Scientist: How does a small helical binder cover oily side chains spread over strands and a helix while accommodating the acids and lysines among them? That is the problem at this site on YabP, a sporulation protein from Candidatus Arthromitus.

The target sequence is MEHKKDNSTELTKKSNILLENRRNISISGVFEVLSFDDEKVTLNTVLKKLEIIGNNLKISKLDLKNGEISITGNINECRYLDDKKVKSEKSKFSLVKKLLGKNK

The starting binder, 90 residues long, is SNFSAEEQEFLVMKRMEINEMGFRGRTAEILQSAYRDIYLVVVGGLKRLTEEEVVEKLIEFLRENGISEEDIERFVEFLKKDLKNMLAQQ

Modelled complex:
Amino acid sequence: MEHKKDNSTELTKKSNILLENRRNISISGVFEVLSFDDEKVTLNTVLKKLEIIGNNLKISKLDLKNGEISITGNINECRYLDDKKVKSEKSKFSLVKKLLGKNK
Amino acid sequence: SNFSAEEQEFLVMKRMEINEMGFRGRTAEILQSAYRDIYLVVVGGLKRLTEEEVVEKLIEFLRENGISEEDIERFVEFLKKDLKNMLAQQ
């Protein structure tokens, strides 16, 4: 069985956003959830990073195997972040060194 | 990320659970990051740790980052629900 990178069509350039009644947003083409709280969700998608701003945000469906997420709440903004330098979120708050118990 | 899709989904669910506890802003970010770091070290097998060692190091870390004693207590209680299972995997 050979996929022939039909994936490249589906993976590379297809990400849809469905905003329903300003209360539900469904997004496809999602690789990962970079951050989440009740006011902001940041996603890594095939079309670059996507930021959803709102209130009382909750994840109602999460299926990263199929690259899908649905978020409920009061949605105020949905925008792509093309500037990658700003989103380097690898945590400034790292517990790893303390857990490893190094003598430092 | 070195986590599988299934592991990523689990960690996202845990971020959601932590968020639903009412932690906000910087506190929520620190707690969610700490959970992920504990999962990485313990489940990833980077070091063998006891429950007491994990909790002690976590508390010290949270205090250093300005997390209130009330929030520390609530988070430690939450973490302990999962910690036995995580430790059994190391």
């Amino acid at each position: 069985m050979e996929h022939k990178k039909d994936n490249s069509t589906e993976l590379t350039k297809k990400s849809n956003i469905l905003l329903e009644n300003r209360r539900n947003i469904s997004i496809s083409g999602v690789f990962e959830v970079l951050s989440f709280d009740d006011e902001k969700v940041t996603l890594n998608t095939v079309l670059k990073k996507l930021e959803i701003i709102g209130n009382n945000l909750k994840i109602s469906k999460l299926d990263l195997k199929n690259g899908e997420i649905s978020i409920t709440g009061n949605i105020n903004e949905c925008r792509y972040l093309d500037d990658k330098k700003v989103k380097s979120e690898k945590s400034k708050f790292s517990l790893v060194k303390k857990l490893l118990g190094k003598n430092k | 990320s070195n986590f599988s899709a299934e592991e990523q989904e689990f960690l996202v669910m845990k971020r959601m659970e932590i968020n639903e506890m009412g932690f906000r802003g910087r506190t929520a970010e620190i707690l969610q990051s700490a959970y992920r770091d504990i999962y990485l070290v313990v489940v990833g097998g980077l070091k063998r740790l006891t429950e007491e060692e994990v909790v002690e190091k976590l508390i010290e870390f949270l205090r250093e980052n300005g997390i209130s004693e009330e929030d520390i207590e609530r988070f430690v209680e939450f973490l302990k629900k999962d910690l036995k299972n995580m430790l059994a995997q190391q």

Colleague: Every structure and change in binding here is computed, not measured. Each step mutates the best binder so far, the reference.

Scientist: Phe61, in the binder's third helix, lies against target Phe93, Ser94, Leu95 and Lys98. True or false: tryptophan in place of Phe61 would favor binding.

Colleague: False; predicted binding is unaffected. Tryptophan keeps those neighbors and hydrogen-bonds to the Ser94 backbone, apparently to little benefit. The starting design remains the reference.

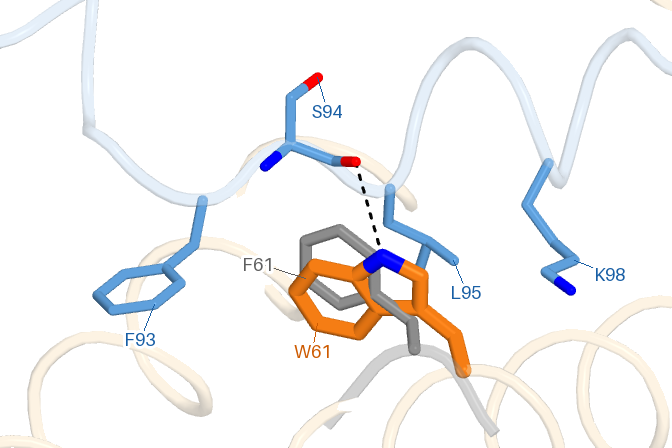
Tryptophan in place of Phe61 beside target Phe93, Ser94, Leu95 and Lys98, with old side chains gray, new ones orange and target residues blue. In every panel, a dashed line is a polar contact in that particular model; the description keeps to bonds found in a majority of the models.

Scientist: Glu77, in the fourth helix, has no steady target contact. What is the impact of lysine in place of Glu77?

Colleague: Computed binding strength is about the same. Lysine makes no lasting contact either, which probably explains why reversing the charge matters little.

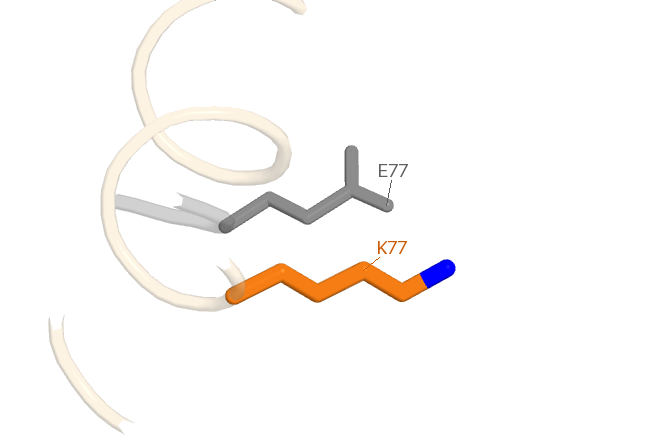
Lysine in place of Glu77, with no target residue close enough to draw.

Scientist: What happens with tyrosine in place of Phe61, the ring against the target's helix?

Colleague: Predicted binding stays put. Tyrosine hydrogen-bonds to the backbone of target Ser94 but loses Phe93, perhaps an even trade.

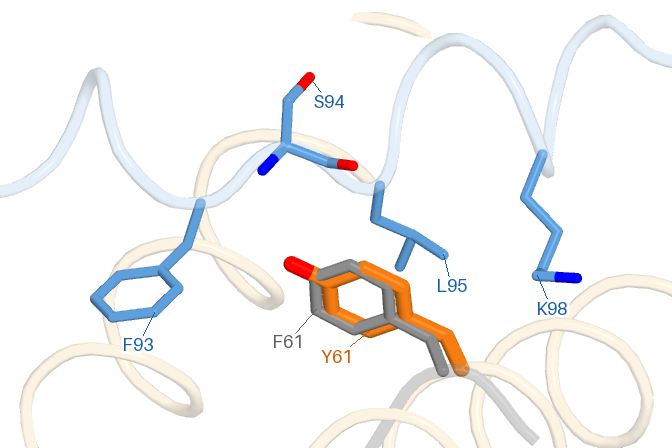
Tyrosine in place of Phe61, with target Phe93, Ser94, Leu95 and Lys98.

Scientist: In the first helix, Glu9 touches target Leu62 and Leu64 and hydrogen-bonds to the Leu64 backbone, near the like-charged Asp63. Arg15 grazes target Leu34, Ser35 and Phe36. Should leucine in place of Glu9, with lysine in place of Arg15, bind worse?

Colleague: Yes, it is predicted to be worse, with no reliable docking arrangement. Leucine's side chain cannot hydrogen-bond, which may matter, but either mutation could be responsible.

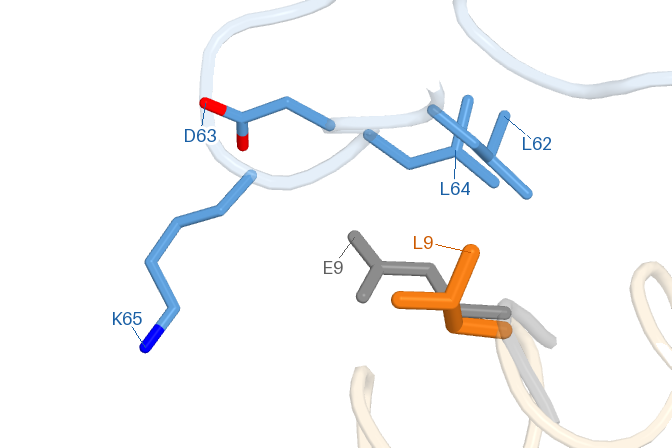
Leucine in place of Glu9, laid onto the earlier pose, with target Leu62, Asp63, Leu64 and Lys65.

Scientist: Terminal Ser1 brushes target Glu32, while Ser33 in the second helix hydrogen-bonds to target Ser91 and the Phe93 backbone. Is binding diminished with histidine in place of Ser1 and glutamate in place of Ser33?

Colleague: No, it is expected to be undiminished. Histidine finds no steady partner and glutamate only skims target Leu34, so those hydrogen bonds seem dispensable.

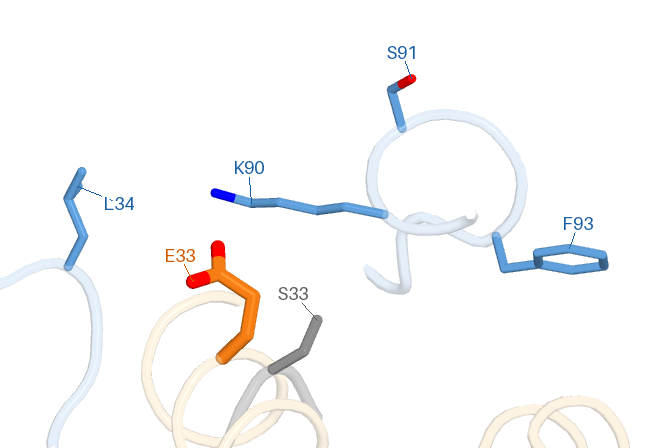
Glutamate in place of Ser33, with target Leu34, Lys90, Ser91 and Phe93.

Scientist: Glu64, in the third helix, forms a salt bridge with target Lys98. True or false: tyrosine in place of Glu64 would favor binding.

Colleague: False; modelled binding hardly moves. The bridge goes, but binder Glu20 gains one with target Lys58, possibly compensating.

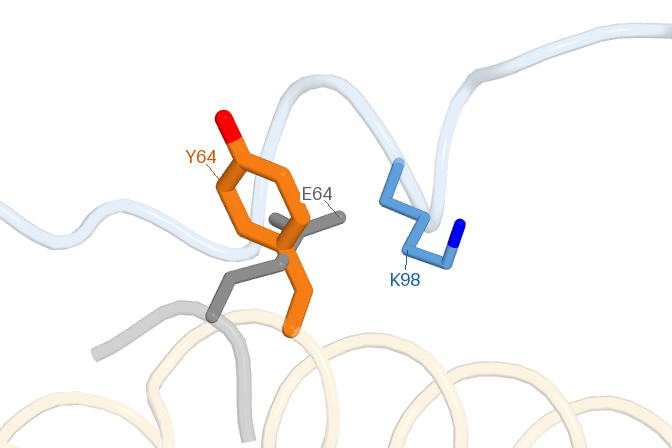
Tyrosine in place of Glu64, with target Lys98.

Scientist: Arg24, in a loop, pairs with target Asp38. What does glycine in place of Arg24 do?

Colleague: Predicted strength is unaffected, although the contact disappears. Salt bridges exposed to water often contribute little, which may apply here.

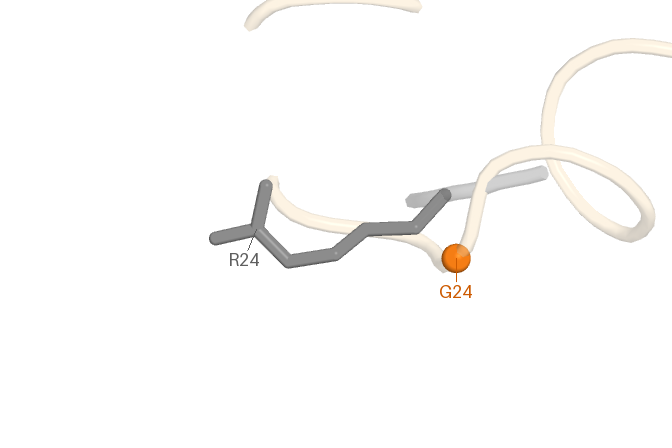
Glycine in place of Arg24, with the old binder laid onto the new pose and no target residue close enough to draw.

Scientist: Gln8, in the first helix, touches target Leu64, and Phe61 meets the target's helix. What happens with glutamate in place of Gln8 and leucine in place of Phe61?

Colleague: Binding likely stays put. Glutamate sits near the like-charged target Glu32, while leucine still reaches target Phe93, Leu95 and Lys98. An aromatic ring seems optional in this combination.

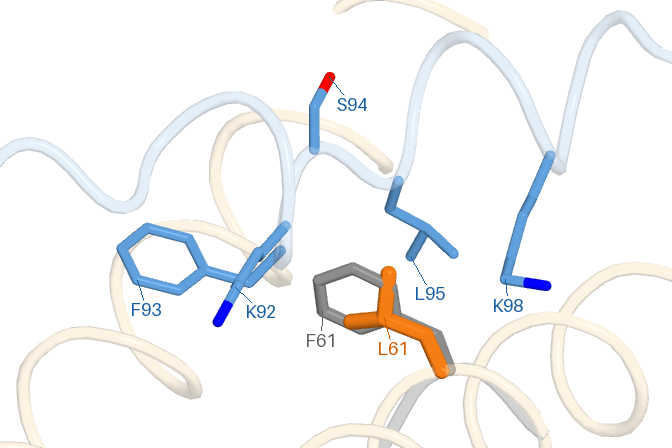
Leucine in place of Phe61, with the old binder laid onto the new pose, beside target Lys92, Phe93, Ser94, Leu95 and Lys98.

Scientist: Val54, in the third helix, just reaches target Leu99. Should threonine in place of Val54 bind worse?

Colleague: No, the prediction is about the same. Threonine has a similar shape and keeps that marginal contact.

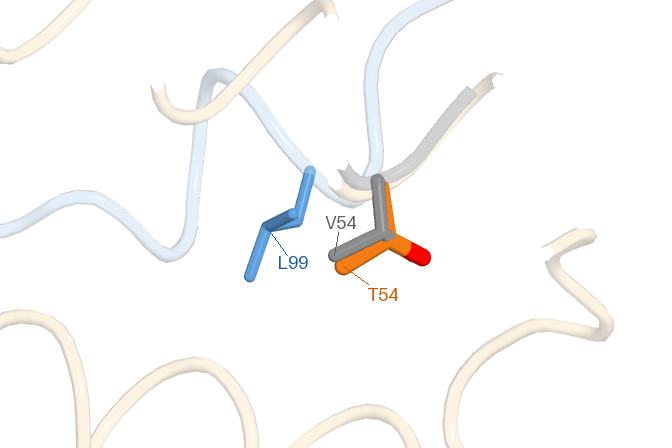
Threonine in place of Val54, with target Leu99.

Scientist: Ile30, in the second helix, rests against target Phe93. Is binding diminished with arginine in place of Ile30?

Colleague: No, computed binding holds. Arginine also meets the ring, plausibly because its long hydrocarbon stem can stand in for isoleucine.

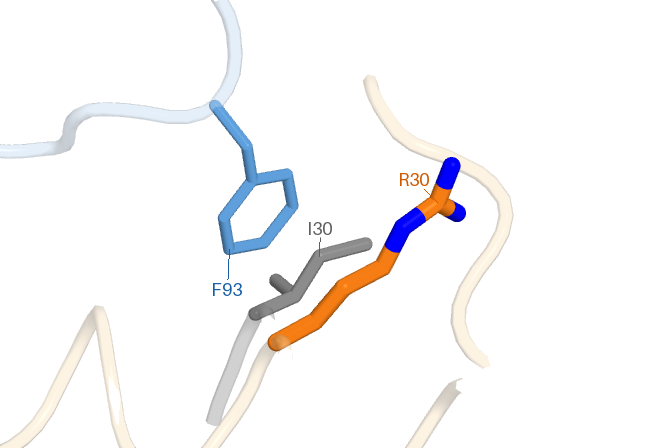
Arginine in place of Ile30, with target Phe93.

Scientist: Arg24 and Glu64 pair with target Asp38 and Lys98, respectively. True or false: phenylalanine in place of Arg24, with leucine in place of Glu64, would favor binding.

Colleague: False; it is predicted to disfavor binding, leaving the binder's placement uncertain. Each bridge was expendable alone, so the cost may come from losing both or from these particular oily replacements.

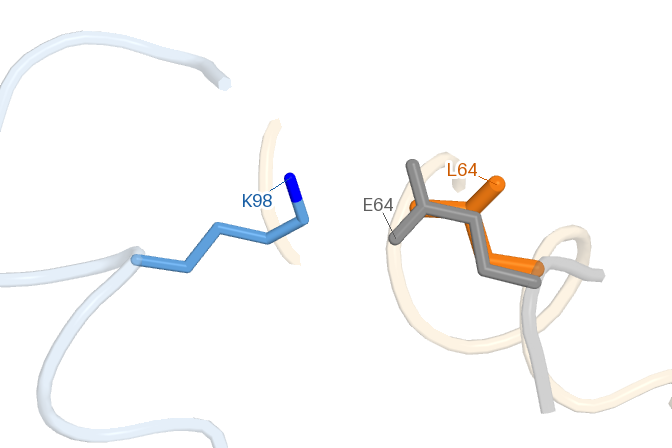
Leucine in place of Glu64, with target Lys98.

Scientist: Glu9 holds the backbone of target Leu64, and Phe61 adjoins target Leu95. What is the impact of alanine in place of Glu9 and isoleucine in place of Phe61?

Colleague: Predicted strength decreases, and no trustworthy pose emerges. Both variants lacking Glu9 fare worse, suggesting that its hydrogen bond matters, but each carries a second mutation.

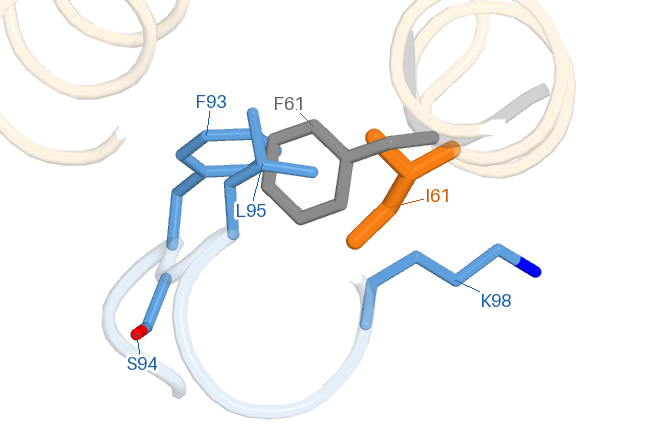
Isoleucine in place of Phe61, with target Phe93, Ser94, Leu95 and Lys98.

Scientist: Ile38, in the second helix, contacts target Leu95, and loop residue Leu49 contacts target Leu99. What happens with alanine in place of Ile38 and histidine in place of Leu49?

Colleague: Binding likely stays level. Alanine scarcely reaches Leu95, but histidine keeps Leu99 and hydrogen-bonds to its backbone, perhaps offsetting lost packing.

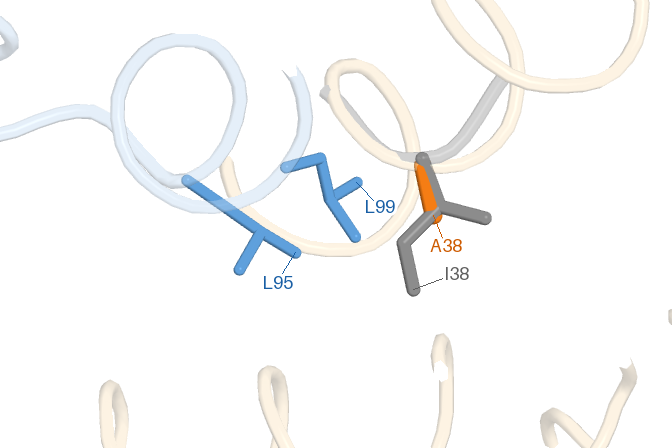
Alanine in place of Ile38, with target Leu95 and Leu99.

Scientist: Ser1 only brushes target Glu32. Should histidine in place of Ser1, by itself, bind worse?

Colleague: No, it is expected to match the reference. Histidine makes no steady contact, as suits a probably mobile chain end.

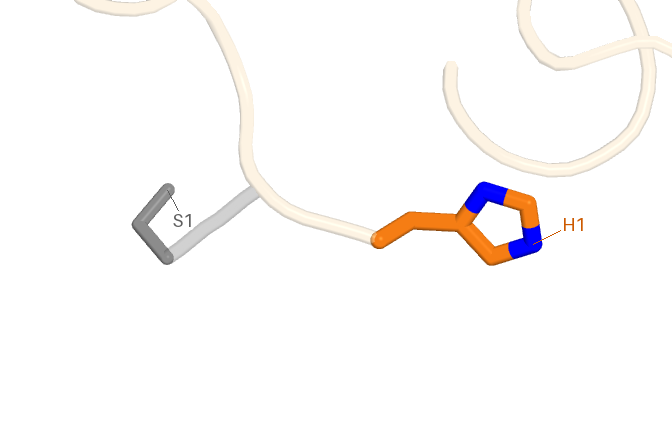
Histidine in place of Ser1, with the old binder laid onto the new pose and no target residue close enough to draw.

Scientist: Val12, in the first helix, sits against target Val33 and Leu62, and Phe61 against the target's helix. Is binding diminished with threonine in place of Val12 and tryptophan in place of Phe61?

Colleague: No, predicted binding is greatly enhanced, and this becomes the reference. Threonine keeps valine's partners, tryptophan hydrogen-bonds to the backbone of target Ser94, and binder Arg15 now engages target Val33 and Leu34. Tryptophan alone changed little, so threonine appears to matter, at least alongside it. Its own contacts don't explain why.

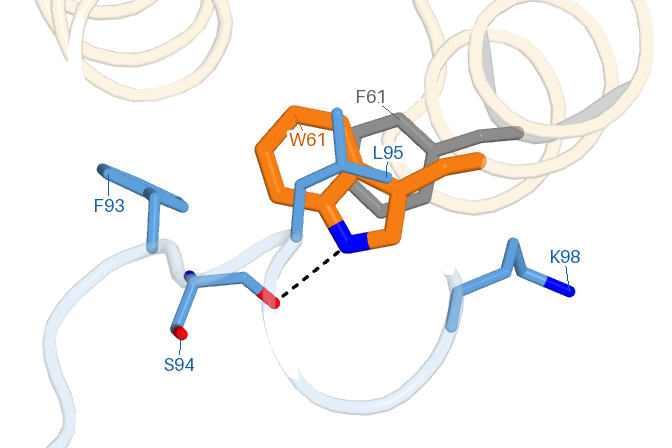
Tryptophan in place of Phe61, with target Phe93, Ser94, Leu95 and Lys98.

Scientist: Thr12 touches target Val33 and Leu62. Lys57, in the third helix, lies along target Lys98 and Leu99 and hydrogen-bonds to the Lys98 backbone. True or false: valine in place of Thr12, with phenylalanine in place of Lys57, would favor binding.

Colleague: False; predicted binding falls sharply. Valine trades target Val33 for Phe36, binder Arg15 loses its backbone hydrogen bonds, and phenylalanine cannot make lysine's. That fits a role for Thr12, though the mutations cannot be separated.

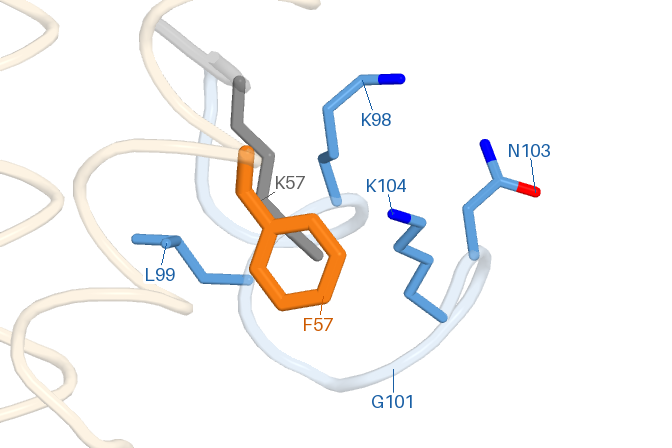
Phenylalanine in place of Lys57, with target Lys98, Leu99, Gly101, Asn103 and Lys104.

Scientist: Beside Thr12 and its contacts with target Val33 and Leu62, Arg15 hydrogen-bonds to the backbone of target Val33 and Leu34. What is the impact of phenylalanine in place of Thr12 and tyrosine in place of Arg15?

Colleague: Computed strength decreases. Phenylalanine also reaches target Phe36 and Ile59, while tyrosine touches only Val33. Two neighboring rings may be too bulky to seat the helix well.

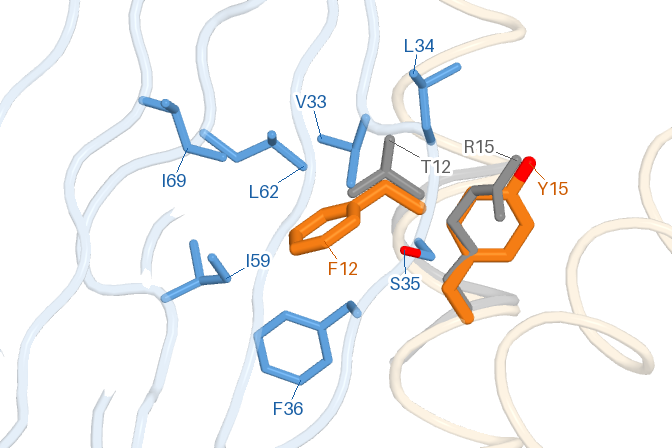
Phenylalanine in place of Thr12 and tyrosine in place of Arg15, with target Val33, Leu34, Ser35, Phe36, Ile59, Leu62 and Ile69.

Scientist: Leu40, in the second helix, grazes target Val96. What happens with methionine in place of Leu40?

Colleague: Binding likely stays put. Flexible methionine meets Val96 more fully, apparently without enough gain to matter, so leucine stays.

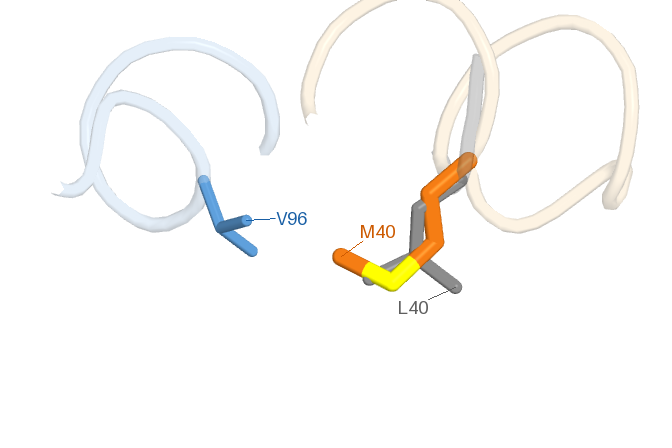
Methionine in place of Leu40, with target Val96.

Scientist: Arg15 lies along target Val33, Leu34 and Ser35, holding the strand's backbone. Should phenylalanine in place of Arg15 bind worse than the reference?

Colleague: No, it is predicted to bind better and becomes the reference. The ring covers target Val33 and Leu34, while binder Arg36 takes over their backbone hydrogen bonds. The strand plausibly gains oily cover without losing a polar partner.

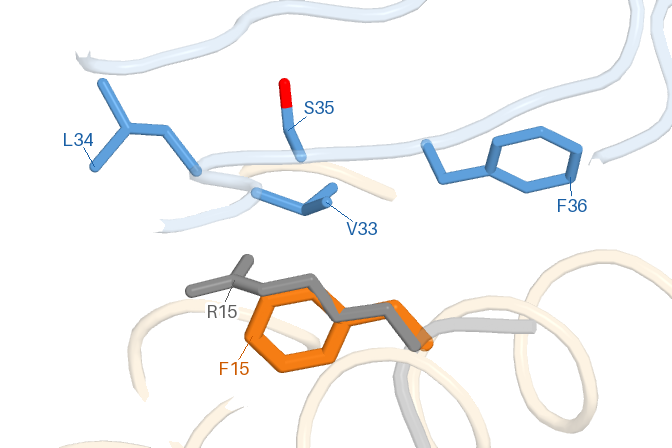
Phenylalanine in place of Arg15, with target Val33, Leu34, Ser35 and Phe36.

Scientist: Which design is best overall?

Colleague: That one, carrying Thr12, Phe15 and Trp61. It has a confidently modelled interface and is predicted to bind far better than the start.

Its sequence is SNFSAEEQEFLTMKFMEINEMGFRGRTAEILQSAYRDIYLVVVGGLKRLTEEEVVEKLIEWLRENGISEEDIERFVEFLKKDLKNMLAQQ

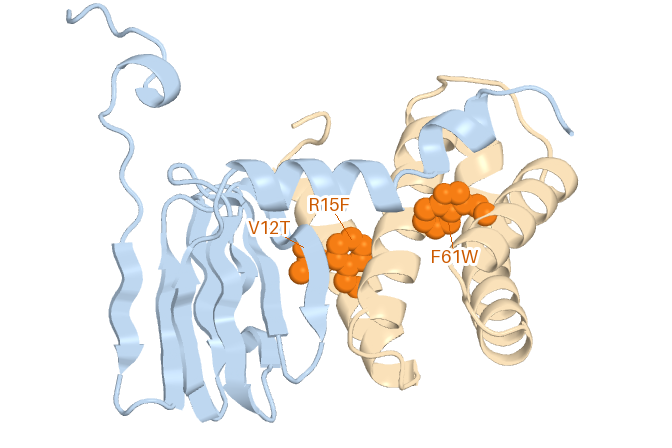
The final complex, with the target pale blue, the binder pale orange and side chains that differ from the start as orange spheres.

Scientist: What does this target want from a binder?

Colleague: The predictions favor covering both oily patches. On the target's strands, they favor small Thr12 against Val33 and Leu62, aromatic Phe15 over Val33 and Leu34, and Arg36 bonding to the backbone. Binder Met16, never varied, covers target Phe36 and Ile59.

On the target's helix, bulky Trp61, favored together with Thr12, meets Leu95 and Lys98, while binder Ile38, Val41 and Leu49 supply further hydrophobic contacts.

The predictions argue for keeping the binder's hydrogen-bonding Glu9 and Lys57, though that evidence comes from paired mutations. They argue against rings at both binder positions 12 and 15, and against making positions 24 and 64 oily together.